User: Which surface of large ribosomal subunit protein uL29, from the Terrabacteria group, does this minibinder cover?

Target: MEALLQLDHDGLAEELESAHRELFNLRFQASTSQLTDISELKKARRQIARIKTLIRTRELEEEGNVGISIEE

Starting binder: DDDDDDDDDEAIDDEIDLAIISLASNAPAGELVKVHNKLIKILKRVEGRDVSSVEDRIDVKYKIGELEFLIAIVEQKIEELLAQ

Predicted structure:
């Protein structure tokens, strides 16, 4: 999880795609009765939400840097 | 209420996961028909979403694929139950 904080926008987009692939696989397994731990679905959804938040935060930081020259 | 997009995502994910639970719990065909109708409506909503951001493009891409495979599985399960 700390590795996500080190990623730039392109790296976060790759992680988001990877997280979506994981959710897809879990949903496929669950729909075919191969998944025994349904909580994995919620965990995967939470990871996607976290990555989306980081992307949106990075976009806001970039807007601020372009317009205001804020160090962070 | 422009912020409703995030709530709509949660509702869509909830409905997808409820459909999966219905399949896994051997729900009767009548319930699966209702699930099928919900998935069709959700697919149309996802297909019409604005995809101007990277995260939305990725989200829509995967949700469409997930919805399409779930619809196919639900249809197959309904056929199996009616063939019994």
């Amino acid at each position: 999880m700390e590795a996500l904080l080190q990623l730039d926008h392109d790296g976060l987009a790759e992680e988001l795609e990877s997280a979506h692939r994981e959710l897809f696989n879990l949903r496929f397994q669950a729909s075919t009765s191969q998944l025994t731990d349904i909580s994995e679905l919620k965990k995967a959804r939470r990871q996607i939400a976290r990555i989306k938040t980081l992307i949106r935060t990075r976009e806001l930081e970039e807007e601020g840097n372009v317009g205001i020259s804020i160090e962070e | 209420d422009d912020d409703d997009d995030d709530d709509d995502d949660e509702a869509i994910d909830d409905e997808i996961d409820l459909a999966i639970i219905s399949l896994a719990s051997n729900a009767p065909a009548g319930e699966l028909v209702k699930v099928h109708n919900k998935l069709i409506k959700i697919l149309k909503r996802v297909e019409g979403r604005d995809v101007s951001s990277v995260e939305d493009r990725i989200d829509v891409k995967y949700k469409i694929g997930e919805l399409e495979f779930l619809i196919a599985i639900v249809e197959q399960k309904i056929e199996e139950l009616l063939a019994q």

Model: The binder's first and third helices cover a helical face where target Phe24 and Phe28 lie among charged residues, including Glu17, Arg27 and Arg45. Structures and outcomes here are all computed predictions, with nothing measured in a laboratory. Each round mutates the template, the best binder so far.

User: Round 1 is D17Q+I20Y, in helix 1. Asp17 forms salt bridges with target Arg27 and Arg45, while Ile20 rests against target Arg27, Ala30 and Ser31. What happens?

Model: It comes out behind in the prediction. Tyr20 reaches target Phe24 and Phe28, but Gln17 holds no steady contact, so the lost charge pairing probably outweighs the new packing.

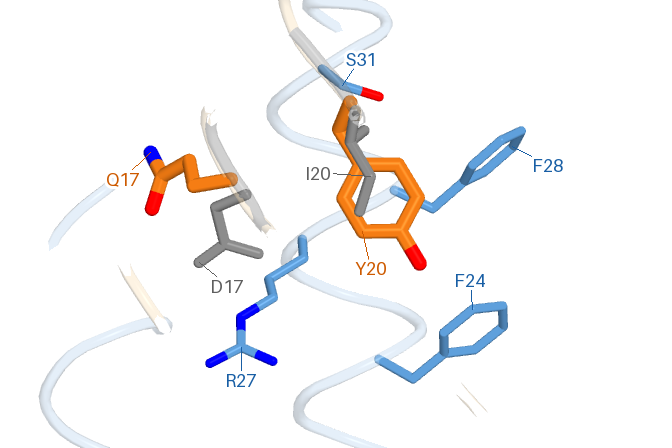
D17Q+I20Y near target Phe24, Arg27, Phe28 and Ser31, with old side chains gray, new ones orange and target residues blue. Throughout, dashed lines are the polar contacts of just the one model drawn; the discussion ignores those that don't recur across predictions.

User: What about E10D+I16D, also in helix 1? Glu10 pairs with target Arg45, and Ile16 leans on target Arg27.

Model: That is a large predicted loss, with no reliable binding arrangement. Shortening one acid and replacing a hydrophobic contact with a charge could both contribute.

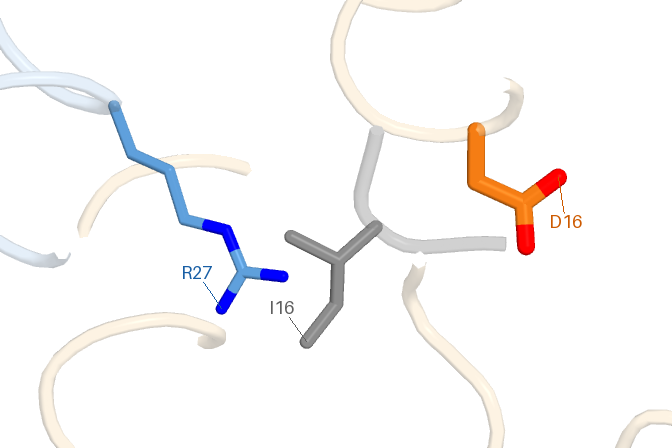
I16D, overlaid on the earlier pose beside target Arg27.

User: And Y62R+F69L, in helix 3? Tyr62 contacts target Glu17, His20, Arg21 and Phe24; Phe69 contacts target Phe24, Arg27 and Phe28.

Model: This is a much poorer predicted binder. Arg62 keeps only target His20, and Leu69 only target Phe24, suggesting that too much packing disappears.

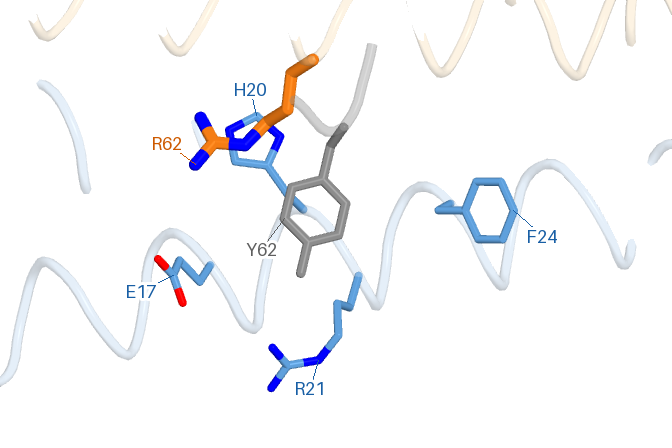
Y62R with target Glu17, His20, Arg21 and Phe24.

User: How does E55Y+F69Y fare? Glu55, in helix 3, sits near the like-charged target Glu59, and Phe69 covers the target's two phenylalanines.

Model: The prediction is about level, so the template stays. Tyr55 meets target His9, Leu12, Ala13, Leu16 and Ile55, and Tyr69 hydrogen-bonds to target Ser31. Packing lost at target His20 and Phe24 may offset these additions.

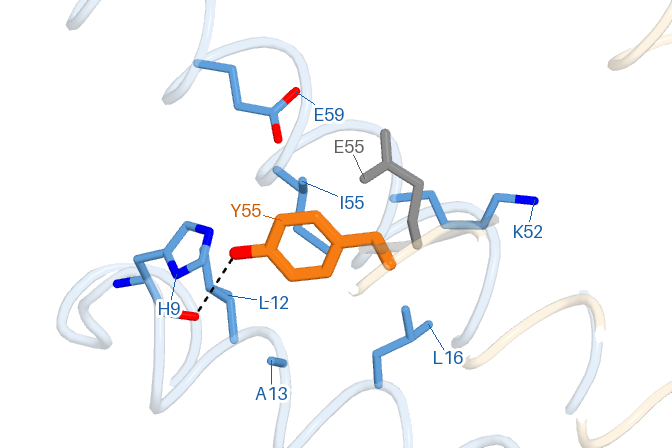
E55Y among target His9, Leu12, Ala13, Leu16 and Ile55.

User: What of D1S+L23I? Asp1, in a loop, has no steady partner, and Leu23, in helix 1, grazes target Ser31.

Model: It comes out ahead in the prediction and becomes the template. Ser1 stays free, while Ile23 settles against target Ser31. Isoleucine's branching may fit better there, though neither mutation is tested alone.

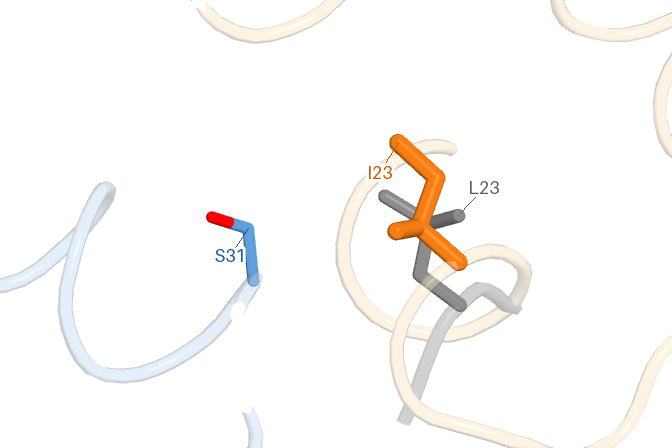
L23I beside target Ser31.

User: And D3W+D14Y? Loop residue Asp3 has no lasting target contact; Asp14, in helix 1, pairs with target Arg45.

Model: The pair is expected to hurt badly, and the binder's placement becomes uncertain. Tyrosine cannot replace the salt bridge, a plausible cause, although Trp3 may contribute.

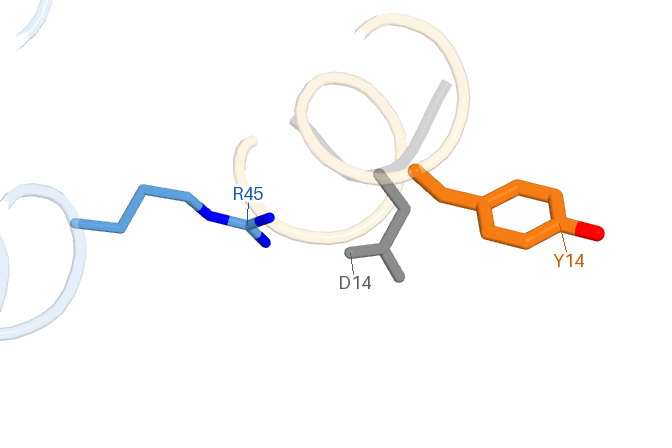
D14Y, overlaid on the earlier pose near target Arg45.

User: What does D7A+I20T do in helix 1? Asp7 lacks a steady partner, while Ile20 touches target Arg27, Ala30 and Ser31.

Model: It is computed to be strongly unfavorable, leaving no dependable pose. Smaller, more polar threonine probably fills isoleucine's place poorly.

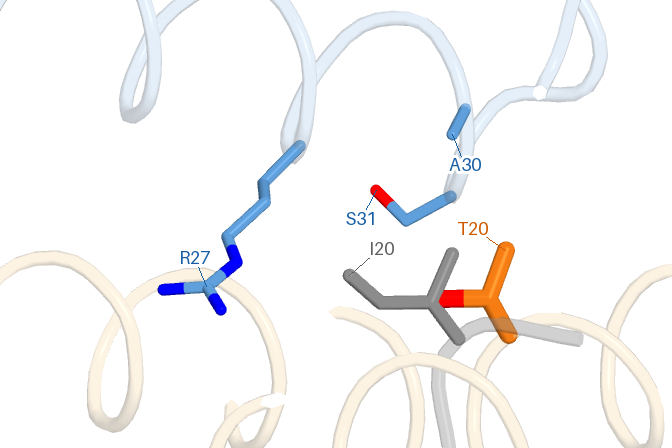
I20T, overlaid on the earlier pose by target Arg27, Ala30 and Ser31.

User: How about D4E+D17Q? Loop residue Asp4 makes no steady contact, and Asp17 bridges target Arg27 and Arg45.

Model: It falls far behind in the prediction, without a convincing complex. Both rounds containing D17Q lose, which suggests that this charge matters.

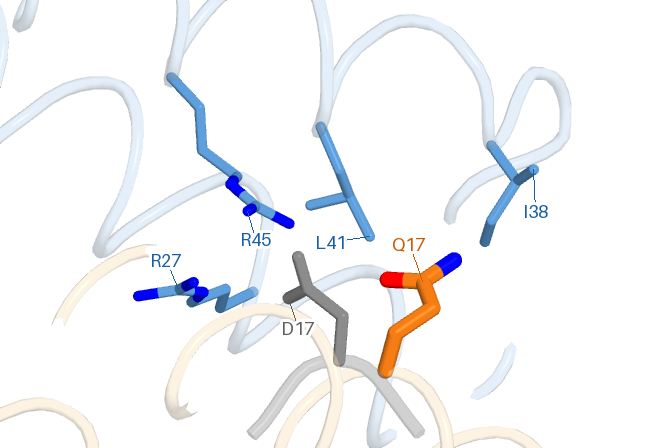
D17Q, overlaid on the earlier pose near target Arg27, Leu41 and Arg45.

User: Round 9 is R49M+F69V. Arg49 is in a loop with no target partner; Phe69 lies against target Phe24, Arg27 and Phe28. What follows?

Model: Predicted binding hardly changes, and the template stands. Val69 still touches both target phenylalanines, so a ring seems dispensable. Binder Asp59 also gains a salt bridge to target Lys52, possibly compensating for lost packing on target Arg27.

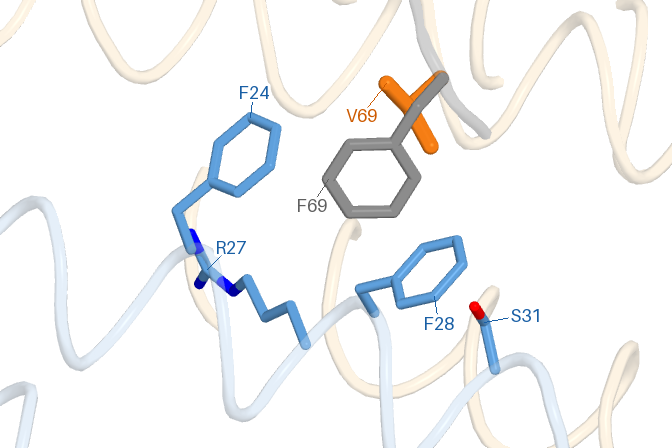
F69V with target Phe24, Arg27 and Phe28.

User: And A24G+E80A? Ala24, in helix 1, brushes target Ala30 and Ser33, while Glu80, in helix 3, has no steady contact.

Model: The result is a predicted tie, so neither is kept. Gly24 hydrogen-bonds through the backbone to target Ser33, apparently adding little.

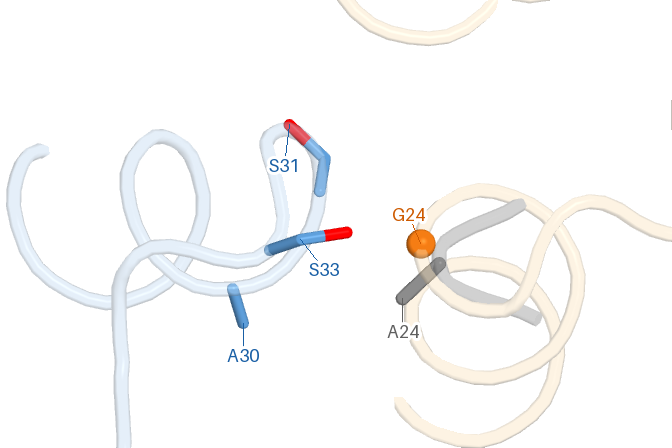
A24G near target Ala30, Ser31 and Ser33.

User: What about E55K+I58R, in helix 3? Glu55 now pairs with target Arg56 near target Glu59, and Ile58 rests on target Leu16 and His20.

Model: A large predicted loss follows, with no trustworthy pose. Lysine may repel target Arg56, and arginine puts a charge where a hydrophobic side chain fits.

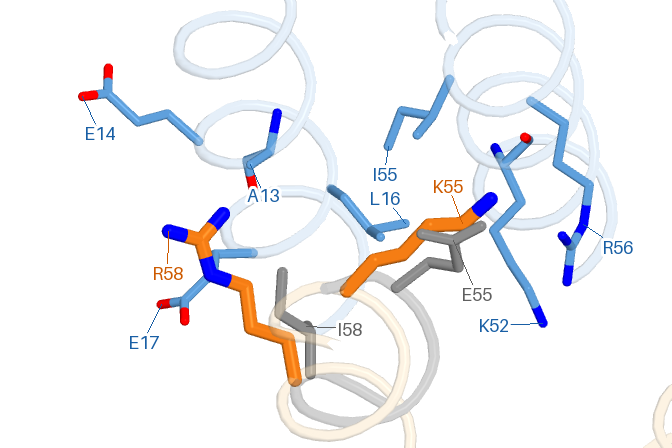
E55K+I58R, overlaid on the earlier pose near target Leu16, Glu17, Lys52 and Arg56.

User: And D13Y+D59K? Asp13, in helix 1, pairs with target Arg27 and touches target Arg45. Asp59, in helix 3, meets target His20.

Model: These are computed to be very unfavorable, and docking is uncertain. Both remove acids facing a largely basic patch, which likely spoils the charge match.

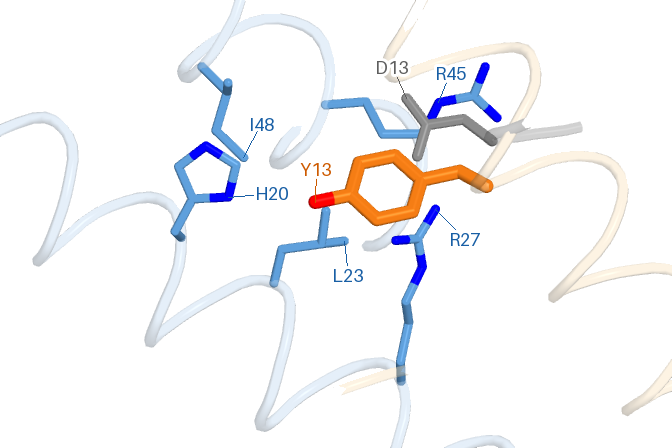
D13Y, overlaid on the earlier pose by target His20, Arg27 and Arg45.

User: How does K61N+Y62H do in helix 3? Lys61 pairs with target Glu17, and Tyr62 spans target Glu17, His20, Arg21 and Phe24.

Model: It makes a far poorer predicted binder, with no reliable placement. Asparagine lacks the charge, and histidine's smaller ring probably covers less surface.

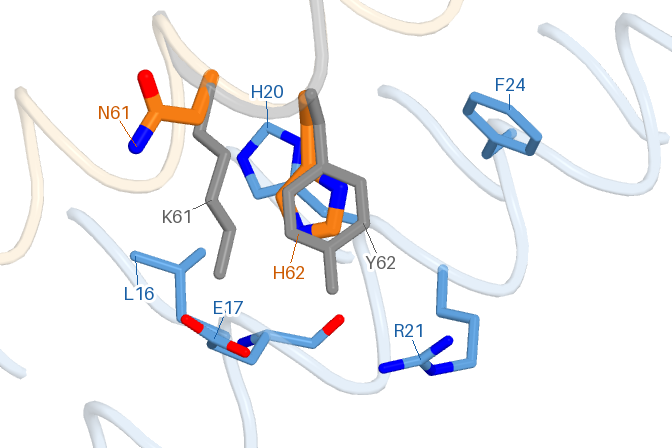
K61N+Y62H, overlaid on the earlier pose near target Glu17, His20, Arg21 and Phe24.

User: What of K61D+F69W, changing that same partner of target Glu17 and the ring over target Phe24, Arg27 and Phe28?

Model: It is expected to hurt greatly. The binder docks differently, with Trp69 on target Glu17, His20, Arg21 and Phe24, and Asp61 making a backbone hydrogen bond with target Lys52. Charge repulsion, extra bulk or both may disfavor the original arrangement.

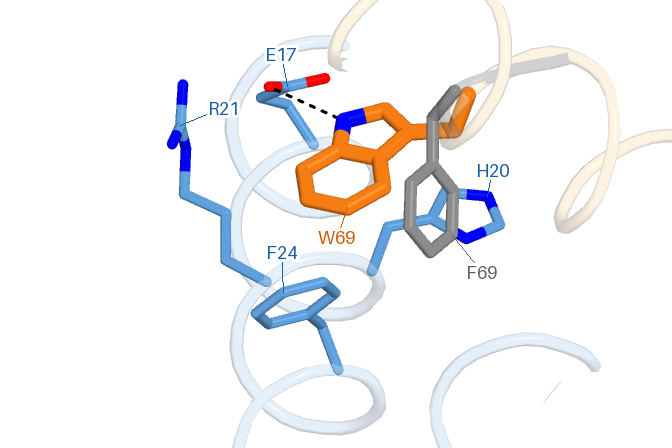
F69W in the new pose, with the old binder overlaid, beside target Glu17, His20, Arg21 and Phe24.

User: And G65A+F69M, in helix 3? Gly65 only skims target Phe24, while Phe69 contacts target Phe24, Arg27 and Phe28.

Model: This is a predicted gain, and both mutations join the template. Ala65 presses on target Phe24, which binder Tyr62 releases. Met69 keeps the old partners, and binder Ile73 reaches target Phe28. An added methyl beside a flexible chain may fit the rings better, but their contributions cannot be separated.

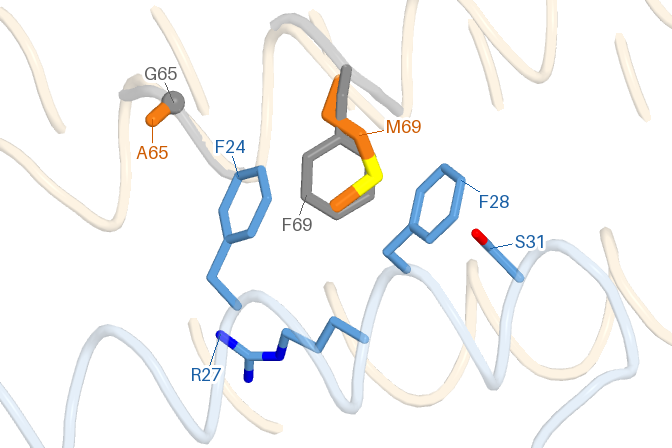
G65A+F69M with target Phe24, Arg27 and Phe28.

User: What does D9S+E66N do? Asp9, in helix 1, pairs with target Lys52. Glu66, in helix 3, pairs with target Arg27 and touches target Phe24.

Model: It is computed to be roughly neutral and is not kept. Ser9 just grazes target Lys52, and Asn66 retains target Phe24. Both salt bridges seem expendable, perhaps because other binder acids still engage the basic patch.

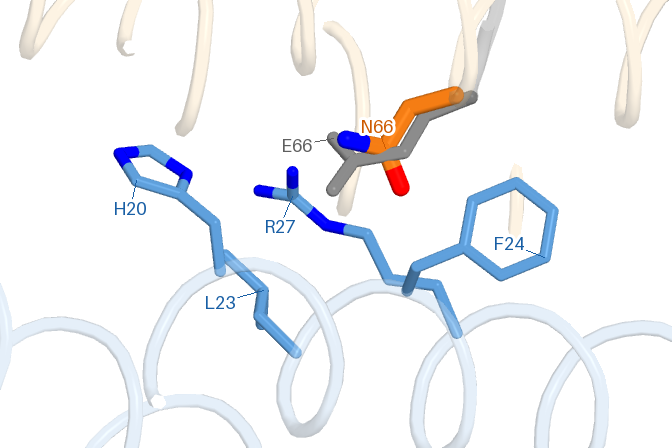
E66N near target Phe24 and Arg27.

User: How about I23H+I58Y? Ile23 sits against target Ser31, and Ile58 against target Leu16, Glu17 and His20.

Model: The prediction puts it far behind, without a credible pose. Larger, more polar rings may not fit where the isoleucines sit.

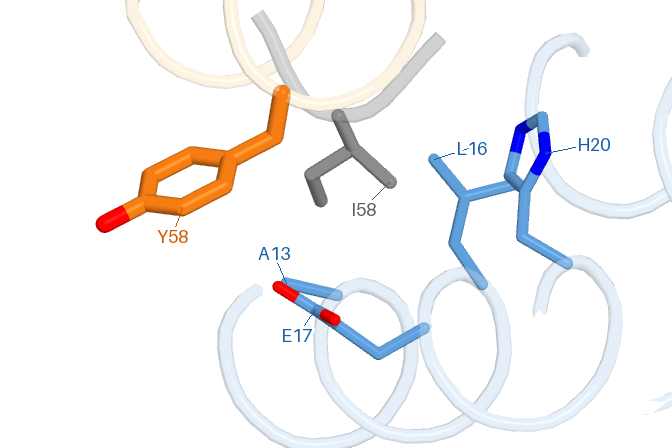
I58Y, overlaid on the earlier pose near target Leu16, Glu17 and His20.

User: And A24G+E66N? Ala24 now makes a backbone hydrogen bond to target Ser33, and Glu66 contacts target Phe24 and Arg27.

Model: Predicted binding is about the same, leaving the template unchanged. Gly24 keeps the bond, which needs no side chain. Asn66 loses target Arg27, while binder Asp56 gains a possibly compensating salt bridge with target Arg56.

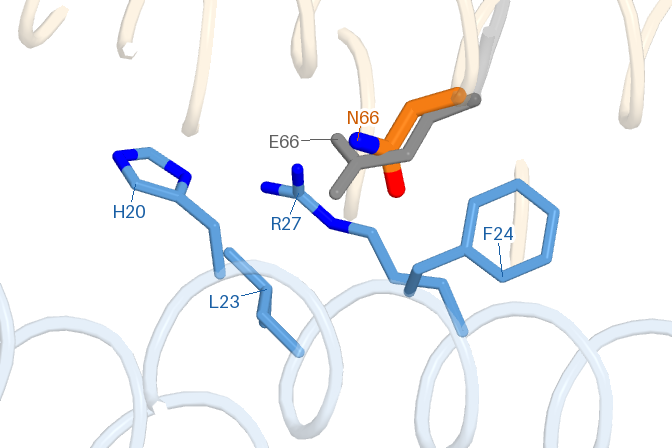
E66N with target His20, Leu23, Phe24 and Arg27.

User: Which design is best overall?

Model: The template carrying D1S+L23I+G65A+F69M, a far better predicted binder than the start.

Final binder: SDDDDDDDDEAIDDEIDLAIISIASNAPAGELVKVHNKLIKILKRVEGRDVSSVEDRIDVKYKIAELEMLIAIVEQKIEELLAQ

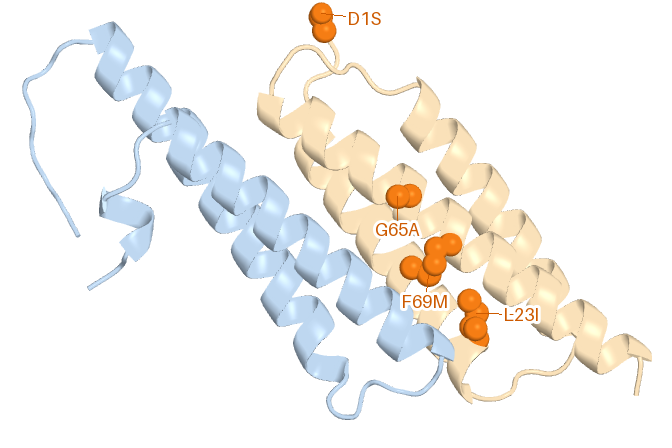
The final complex, with the target pale blue, the binder pale orange and mutated side chains as orange spheres.

User: What does this target want from a binder?

Model: The predictions favor acids at binder positions 13, 14 and 17, facing target Arg27 and Arg45, and branched hydrophobic residues at 16, 20 and 23, along target Arg27 to Ser31. On helix 3, they favor Ile58, Lys61 and Tyr62 around target Glu17 and His20, with small Ala65 and flexible Met69 against the target's phenylalanine patch. Binder positions 9, 24 and 66 appear tolerant, and 69 accepts several side chains.

Because mutations come in pairs, individual roles remain inferences. Still, the predictions argue against removing the central acids, making the isoleucine contacts polar or bulky, replacing Tyr62, or reversing the binder's interface charges.